The binder covers a helical surface of the flagellar protein FliJ from Atopomonas, where aromatic and aliphatic side chains lie among charged and polar ones. It is an 81-residue minibinder that meets this surface mainly through its third and fourth helices. Nothing here is measured in a lab: every structure and every effect is a computed prediction.

Target sequence: MADARIQRLMPAVMLAEKAEREAARVLGQCQQQLQGALNKLEELEQYRGEYQANWLESGRKGVSADWIQRYQRFLAQLDTAIMQQQQVVSLRRNHQEKAALQWRARQGRLEALRKVIERYRAEAAHKGALAEQKQLDELVARSHWRNRQP

Starting binder: MSKYEKLYERIKELFKERGLEDEFKKEIEELVKEYDLEMLIDLVPNLILEELVRPDSEDPAKSSAIVEALMEAYREFQSSL

Predicted structure:
Amino acid sequence: MADARIQRLMPAVMLAEKAEREAARVLGQCQQQLQGALNKLEELEQYRGEYQANWLESGRKGVSADWIQRYQRFLAQLDTAIMQQQQVVSLRRNHQEKAALQWRARQGRLEALRKVIERYRAEAAHKGALAEQKQLDELVARSHWRNRQP
Amino acid sequence: MSKYEKLYERIKELFKERGLEDEFKKEIEELVKEYDLEMLIDLVPNLILEELVRPDSEDPAKSSAIVEALMEAYREFQSSL
């Protein structure tokens, strides 16, 4: 026999399960965005290294003051872009941390609801066992009483 | 053919090989028509940078192809100095 308290809670459990799945999806999106931002930062740092290495190779052949100025000007632009991407990474990390906190909160509520349902199921099972034992005792008593009557 | 003309023609060739003719026209050909070919020295590194910082919501395969073509052409140009 289904416990009416459990049936009353099922809509709240279903809503909590949906909320947990939605928070997990949002966290996954934030993790992907953070990974993308980290990949872009790595690419920028690799480009900086290649640009500097190619410049140093060209410098072994002798270069003008104009080439030195061009190199330094672009390197400053590149360093600015790297700094800006570092800020994007920091922002994406903060978003991922906030989404993780939201996901953990939804998990906690879902777990609390599931523990209440577990308790109600245990109570219902105990109550059912007591009722079943009572029914068996009555069957034994009726059988004994009937056998004593002629 | 000047070293700048060689760089221009090499970029054009590499873009064509990758199906990027429209991008070459938009990003390079039109600007070079209005300015000196020597501007490519500054333009190419900045175009690579712009593609690397481009938001992920656009075509990533196209961005990769543009960066690869520009880096190859510019690396060859620098080696020839």

Each mutant carries one substitution and is compared with the reference, the best design so far, which at first is the starting binder.

L7F places an aromatic ring in the binder's first helix, where Leu7 has no lasting contact with the target. The substitution is predicted to be very damaging, and the complex can no longer be modelled with confidence. Contacts do not explain this, though the larger ring may disturb the binder's own fold.

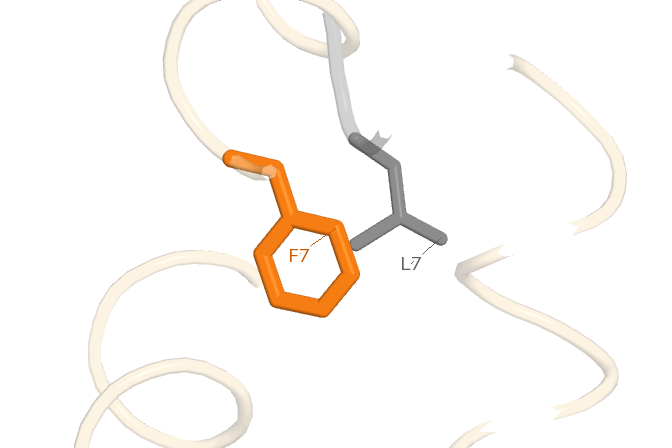
L7F, with the old side chain in gray and the new one in orange; target residues, blue in these close-ups, are too distant to be drawn here. The close-ups each come from a single predicted structure, whose polar contacts are dashed; some don't hold up in repeat predictions, and the text doesn't count them.

S64K changes Ser64 in the binder's fourth helix, a residue that does not steadily touch the target. Predicted binding is improved, and this mutant becomes the reference. Lys64 makes no steady contact either, and the binder's Asp56 loses its salt bridge to the target's Lys40, so the interface offers no explanation. Lysine favors a helix more than serine does, which may help indirectly.

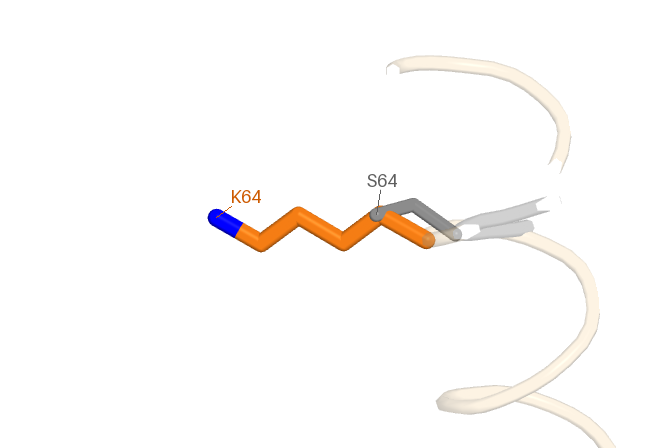
S64K, with no target residue near enough to be drawn.

L49V shortens Leu49 of the third helix, which rests against the target's Phe74 and Leu78. The modelled interaction gets weaker, and no reliable placement of the binder emerges. Valine probably falls short of the hydrophobic surface that leucine reaches, and its branch near the backbone is less suited to a helix.

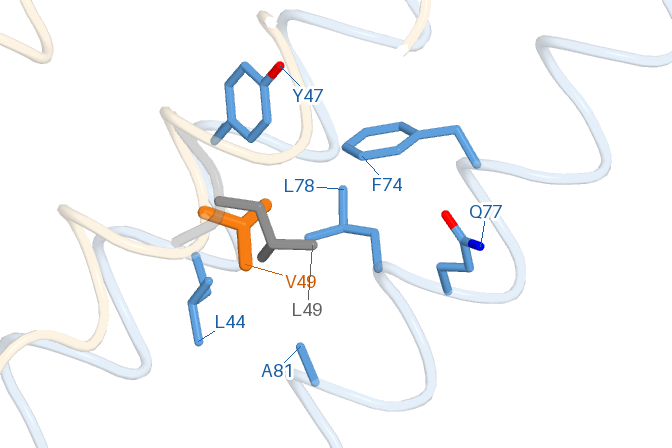
L49V beside the target's Leu44, Tyr47, Phe74, Gln77, Leu78 and Ala81.

P45D puts an acid in place of Pro45, also in the third helix. The proline lies against the target's Tyr51 and Phe74, and its backbone accepts a hydrogen bond from the target's Tyr47. This mutant comes out far behind in the prediction, without a dependable model of the complex. A carboxylate among aromatic rings likely gives up water without finding a charged partner.

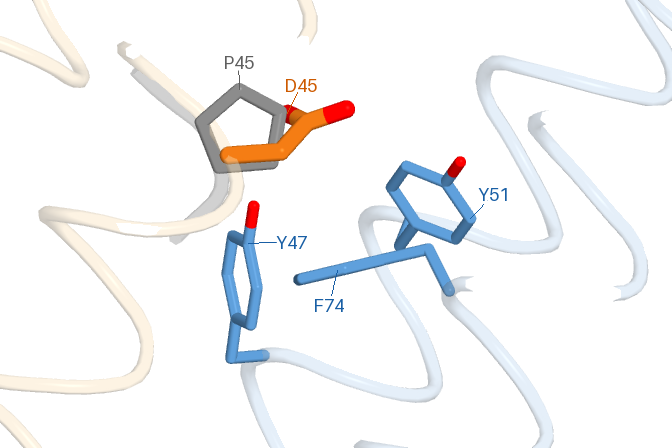
P45D with the target's Tyr47, Tyr51 and Phe74.

Q78M replaces Gln78, near the end of the fourth helix, which only grazes the target's Asn54 and Ser58. The substitution is computed to be favorable and joins Lys64 in the reference. Met78 settles against the target's Asn54, Trp55 and Trp67. Nearby, the binder's Tyr74 now meets the target's Tyr51, and the backbone of the binder's Leu81 hydrogen-bonds to the target's Lys61. A flexible nonpolar chain plausibly suits the tryptophans better than an amide does.

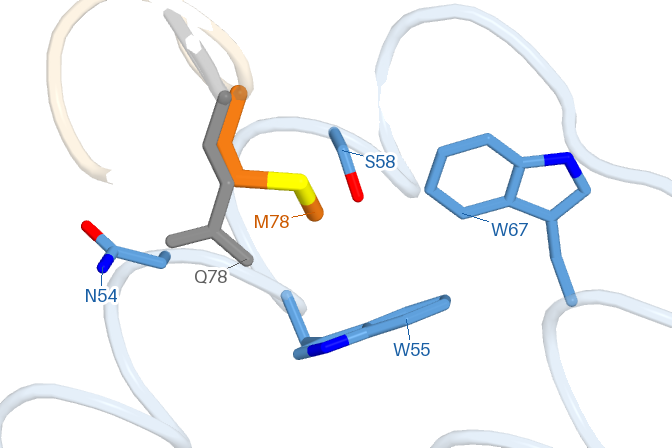
Q78M among the target's Asn54, Trp55, Ser58 and Trp67.

V53I adds a carbon to Val53, which touches the target's Leu44 from the end of the third helix. Predicted binding is essentially unchanged, and the reference keeps valine. Ile53 meets the same leucine and finds no further partner, so there seems to be room for the extra bulk but little use for it.

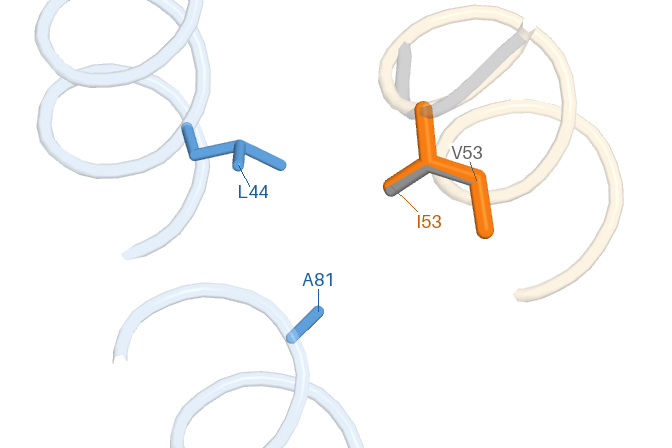
V53I next to the target's Leu44 and Ala81.

P45D is now made in the reference that carries Met78, where Pro45 still contacts the target's Tyr51 and Phe74 and hydrogen-bonds through its backbone to Tyr47. The substitution is predicted to be damaging, though less severely than before. Of those partners, Asp45 keeps only Phe74, and the binder's Asn46 loses its own contact with that ring. Backbone hydrogen bonds also shift: the binder's Arg54 and Leu81 lose theirs, while its Val53 and Met78 gain bonds to the target's Lys40 and Ser58. Met78 may help hold the complex together, but the acid still appears mismatched to the aromatic patch.

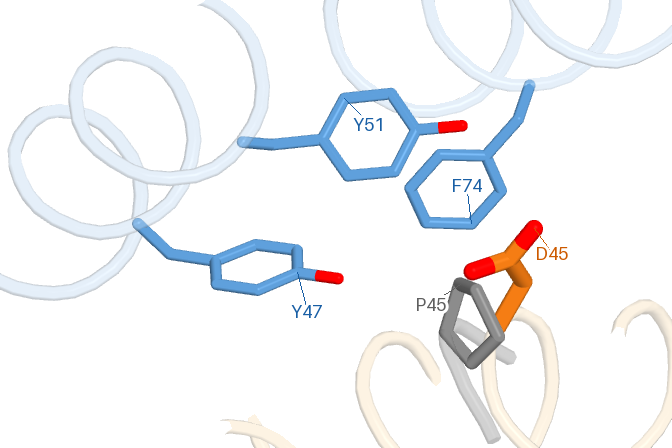
P45D in the Met78 background, with the target's Tyr47, Tyr51 and Phe74.

D56G removes the side chain of Asp56, which sits in the loop after the third helix and now only brushes the target's Lys40. The change is predicted to be tolerated, with no gain, and is not carried forward. Gly56 has no lasting contact with the target. Together with the salt bridge lost in S64K, this suggests that the charge pair at this edge contributes little.

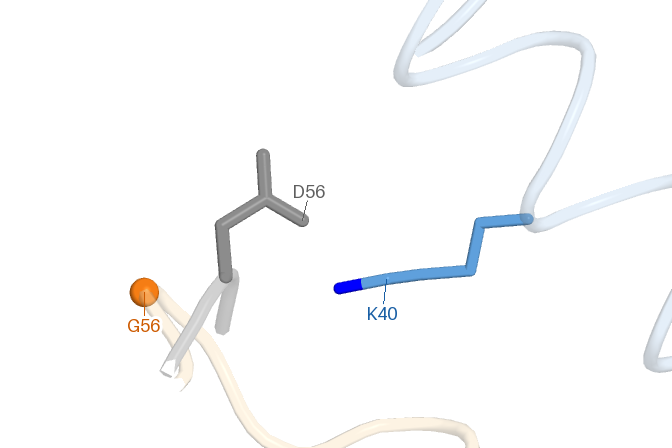
D56G near the target's Lys40.

L49P introduces proline at Leu49, whose partner in the current reference is the target's Phe74. The modelled interaction gets much weaker, and the binder's position becomes uncertain. Proline lacks both leucine's reach and a backbone amide hydrogen, so it probably gives up the contact and distorts the third helix as well.

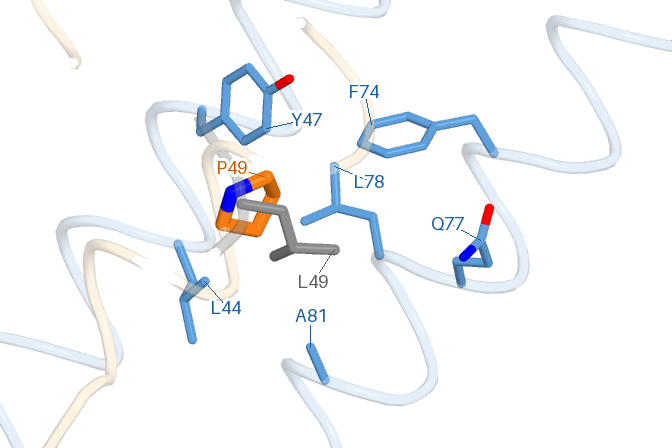
L49P laid onto the earlier design's pose, with the target's Leu44, Tyr47, Phe74, Gln77, Leu78 and Ala81.

P45F sets a phenyl ring where Pro45 meets the target's Tyr47, Tyr51 and Phe74. It is computed to be strongly unfavorable, leaving no trustworthy arrangement of the two chains. Nonpolar character alone is evidently not enough. Taken with the aspartate mutants, the result suggests a snug site that suits proline's compact, uncharged ring and perhaps its backbone shape.

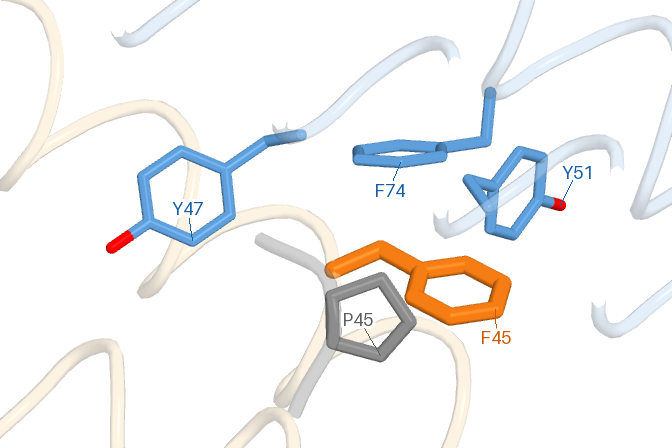
P45F with the target's Tyr47, Tyr51 and Phe74.

L81M alters the binder's C-terminal residue. Leu81 leans on the target's Trp67 and makes a backbone hydrogen bond to the target's Lys61. The mutant comes out level in the prediction, so leucine stays. Met81 keeps the tryptophan contact but not the hydrogen bond, which suggests that the bond is dispensable and that either nonpolar chain can cover the ring.

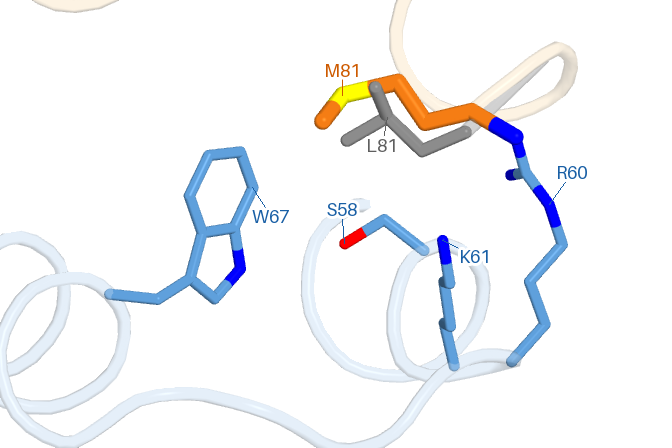
L81M near the target's Ser58, Arg60, Lys61 and Trp67.

M78D exchanges Met78, which lies against the target's Asn54, Trp55 and Trp67, for a short acid. Predicted binding is sharply reduced, and the model cannot place the binder with any assurance. Aspartate probably loses the nonpolar contact while bringing a charge up to the tryptophans. The order of methionine, then glutamine, then aspartate fits a site that prefers a long, nonpolar side chain.

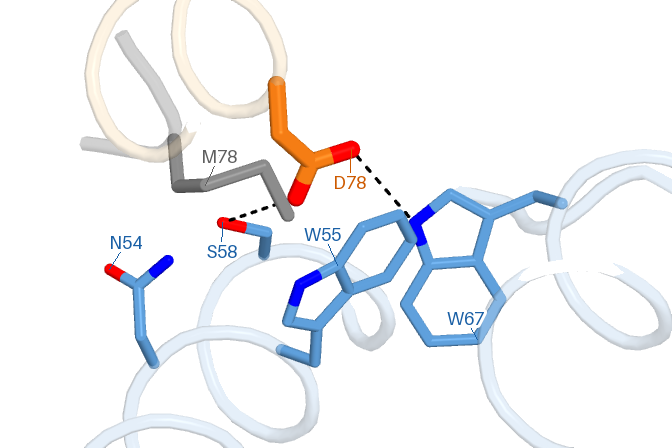
M78D among the target's Asn54, Trp55, Ser58 and Trp67.

L49F enlarges Leu49 to an aromatic residue at its contact with the target's Phe74. The prediction puts this mutant far behind and yields no convincing complex. Two phenyl rings can stack well, but here the rigid newcomer probably cannot fit the space that leucine fills between the helices.

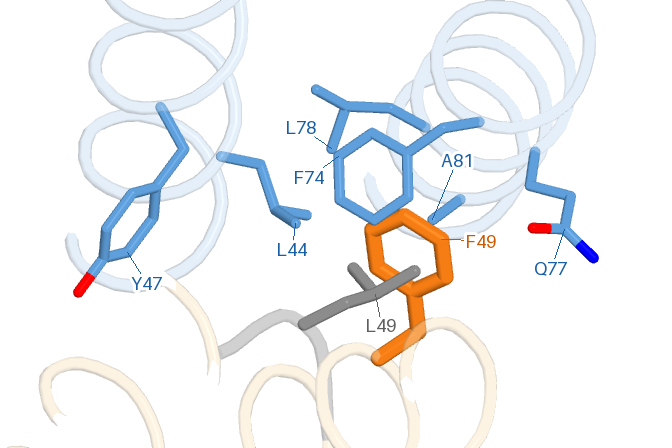
L49F beside the target's Leu44, Tyr47, Phe74, Gln77, Leu78 and Ala81.

L49Y gives the same position, where Leu49 meets the target's Phe74, a ring with a hydroxyl. This is predicted to be severely damaging, again with the binding geometry unresolved. Tyrosine likely shares phenylalanine's problem of bulk and adds a polar group to a largely nonpolar site. Since smaller and larger replacements both fall behind, leucine's particular size and shape seem to matter.

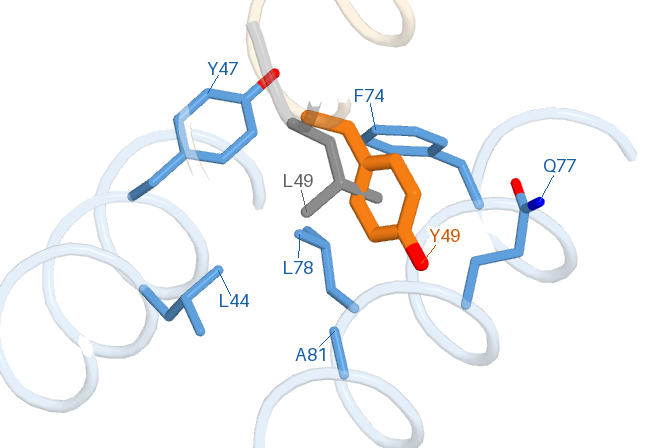
L49Y beside the target's Leu44, Tyr47, Phe74, Gln77, Leu78 and Ala81.

M71K puts a positive charge at Met71 of the fourth helix, which lies against the target's Glu50. The modelled interaction gets much stronger, and the mutant takes over as the reference. Lys71 stays against Glu50, forms a salt bridge with it and also reaches the target's Tyr47, while the binder's Tyr74 gains contact with the target's Asn54. The binder's Arg75 gives up its salt bridge to Glu50, and Pro45 loses its backbone bond to Tyr47. Lysine probably suits both neighbors, with a hydrocarbon stem for the ring and a charged tip for the acid.

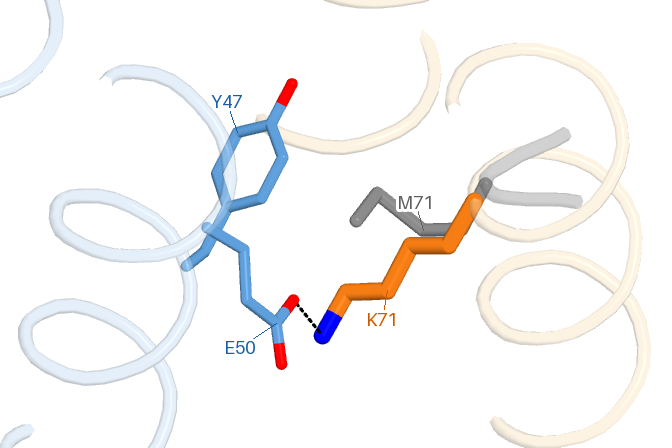
M71K with the target's Tyr47 and Glu50.

N46Q lengthens Asn46, a third-helix residue that touches the target's Phe74. The substitution is computed to be neutral and is not kept. Gln46 retains that contact and hydrogen-bonds to the target's Gln77. The binder's Tyr74 also gains a hydrogen bond to the target's Trp55, but Leu49 loses a contact it has with the target's Leu78 in this reference. The gains and the loss may cancel, or the new bonds may be worth little more than bonds to water.

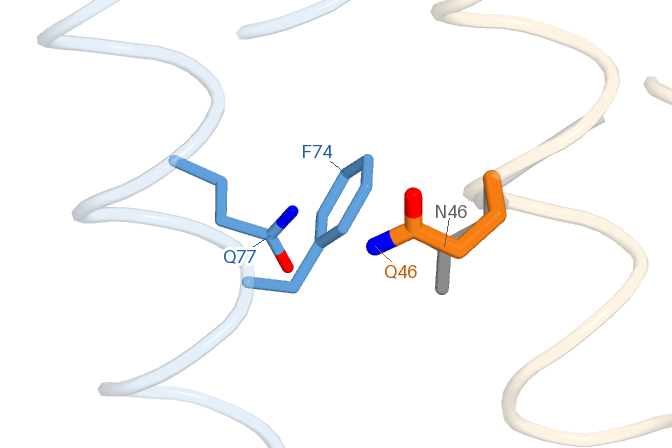
N46Q with the target's Phe74 and Gln77.

I48M swaps the branched Ile48, which rests on the target's Tyr47 from the third helix, for an unbranched chain. Predicted binding is reduced, so the reference keeps isoleucine. Met48 still touches Tyr47, and Pro45 recovers its backbone bond to that residue. However, the binder's Lys71 loses contact with the tyrosine, and its Asp42 no longer lies as closely along the target's Arg70. Methionine may disturb the fit around Tyr47 by more than the recovered bond can repay.

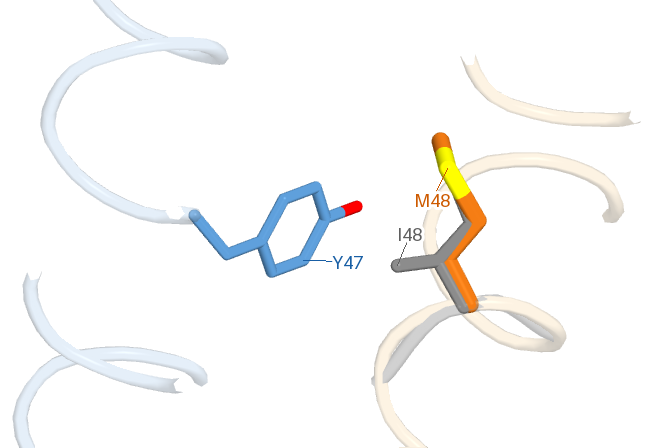
I48M against the target's Tyr47.

P60S replaces Pro60, at the start of the fourth helix and without a steady partner on the target. The modelled interaction gets neither stronger nor weaker, and proline is retained. Ser60 also stays clear of the target, and both residues are common at the beginning of helices, which may explain the tolerance.

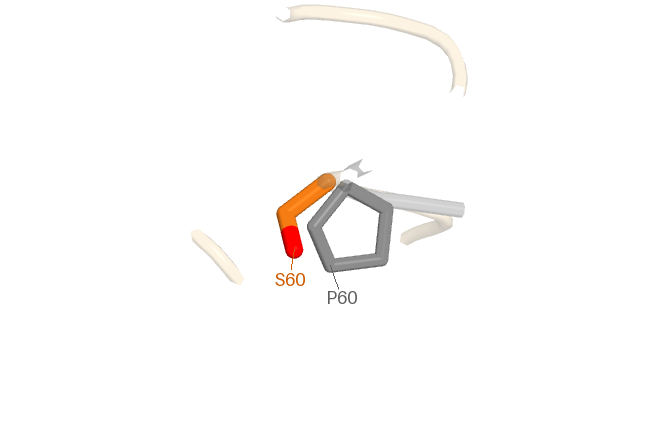
P60S, with no target residue close enough to be drawn.

The best design overall carries S64K, Q78M and M71K. It comes out far ahead of the starting binder in the prediction, and its interface is modelled with confidence.

Final binder: MSKYEKLYERIKELFKERGLEDEFKKEIEELVKEYDLEMLIDLVPNLILEELVRPDSEDPAKSKAIVEALKEAYREFMSSL

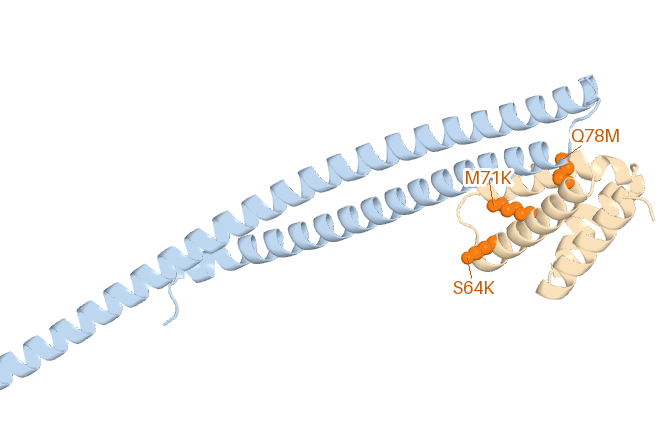
The whole final complex, with the target in pale blue, the binder in pale orange and the side chains that differ from the start as orange spheres.

Against this target, the predictions favor a closely fitted nonpolar core on the binder's third helix. It needs the compact Pro45 against the target's Tyr51 and Phe74, the branched Ile48 against Tyr47, and Leu49 against Phe74 and Leu78. At binder position 53, valine and isoleucine serve equally beside the target's Leu44. The binder's Ile41, Asp42 and Leu52 extend the interface, with Asp42 salt-bridged to the target's Arg70, but their importance is untested.

On the fourth helix, the predictions favor lysine at position 71, where it can lie along the target's Tyr47 and pair with Glu50. They also favor a long nonpolar side chain at 78, by the target's Asn54 and Trp67, with leucine or methionine at 81 covering that same tryptophan. Lysine at binder position 64 is preferred for reasons the contacts do not reveal, while the changes tried at 46, 56 and 60 make little difference.

The predictions argue against acids at binder positions 45 and 78, aromatic rings at 45 and 49, valine or proline at 49, and methionine at 48. They also disfavor phenylalanine at position 7, although it lies away from the target. Across these mutants, side-chain fit and a well-placed charge are better guides to predicted binding than added hydrogen bonds.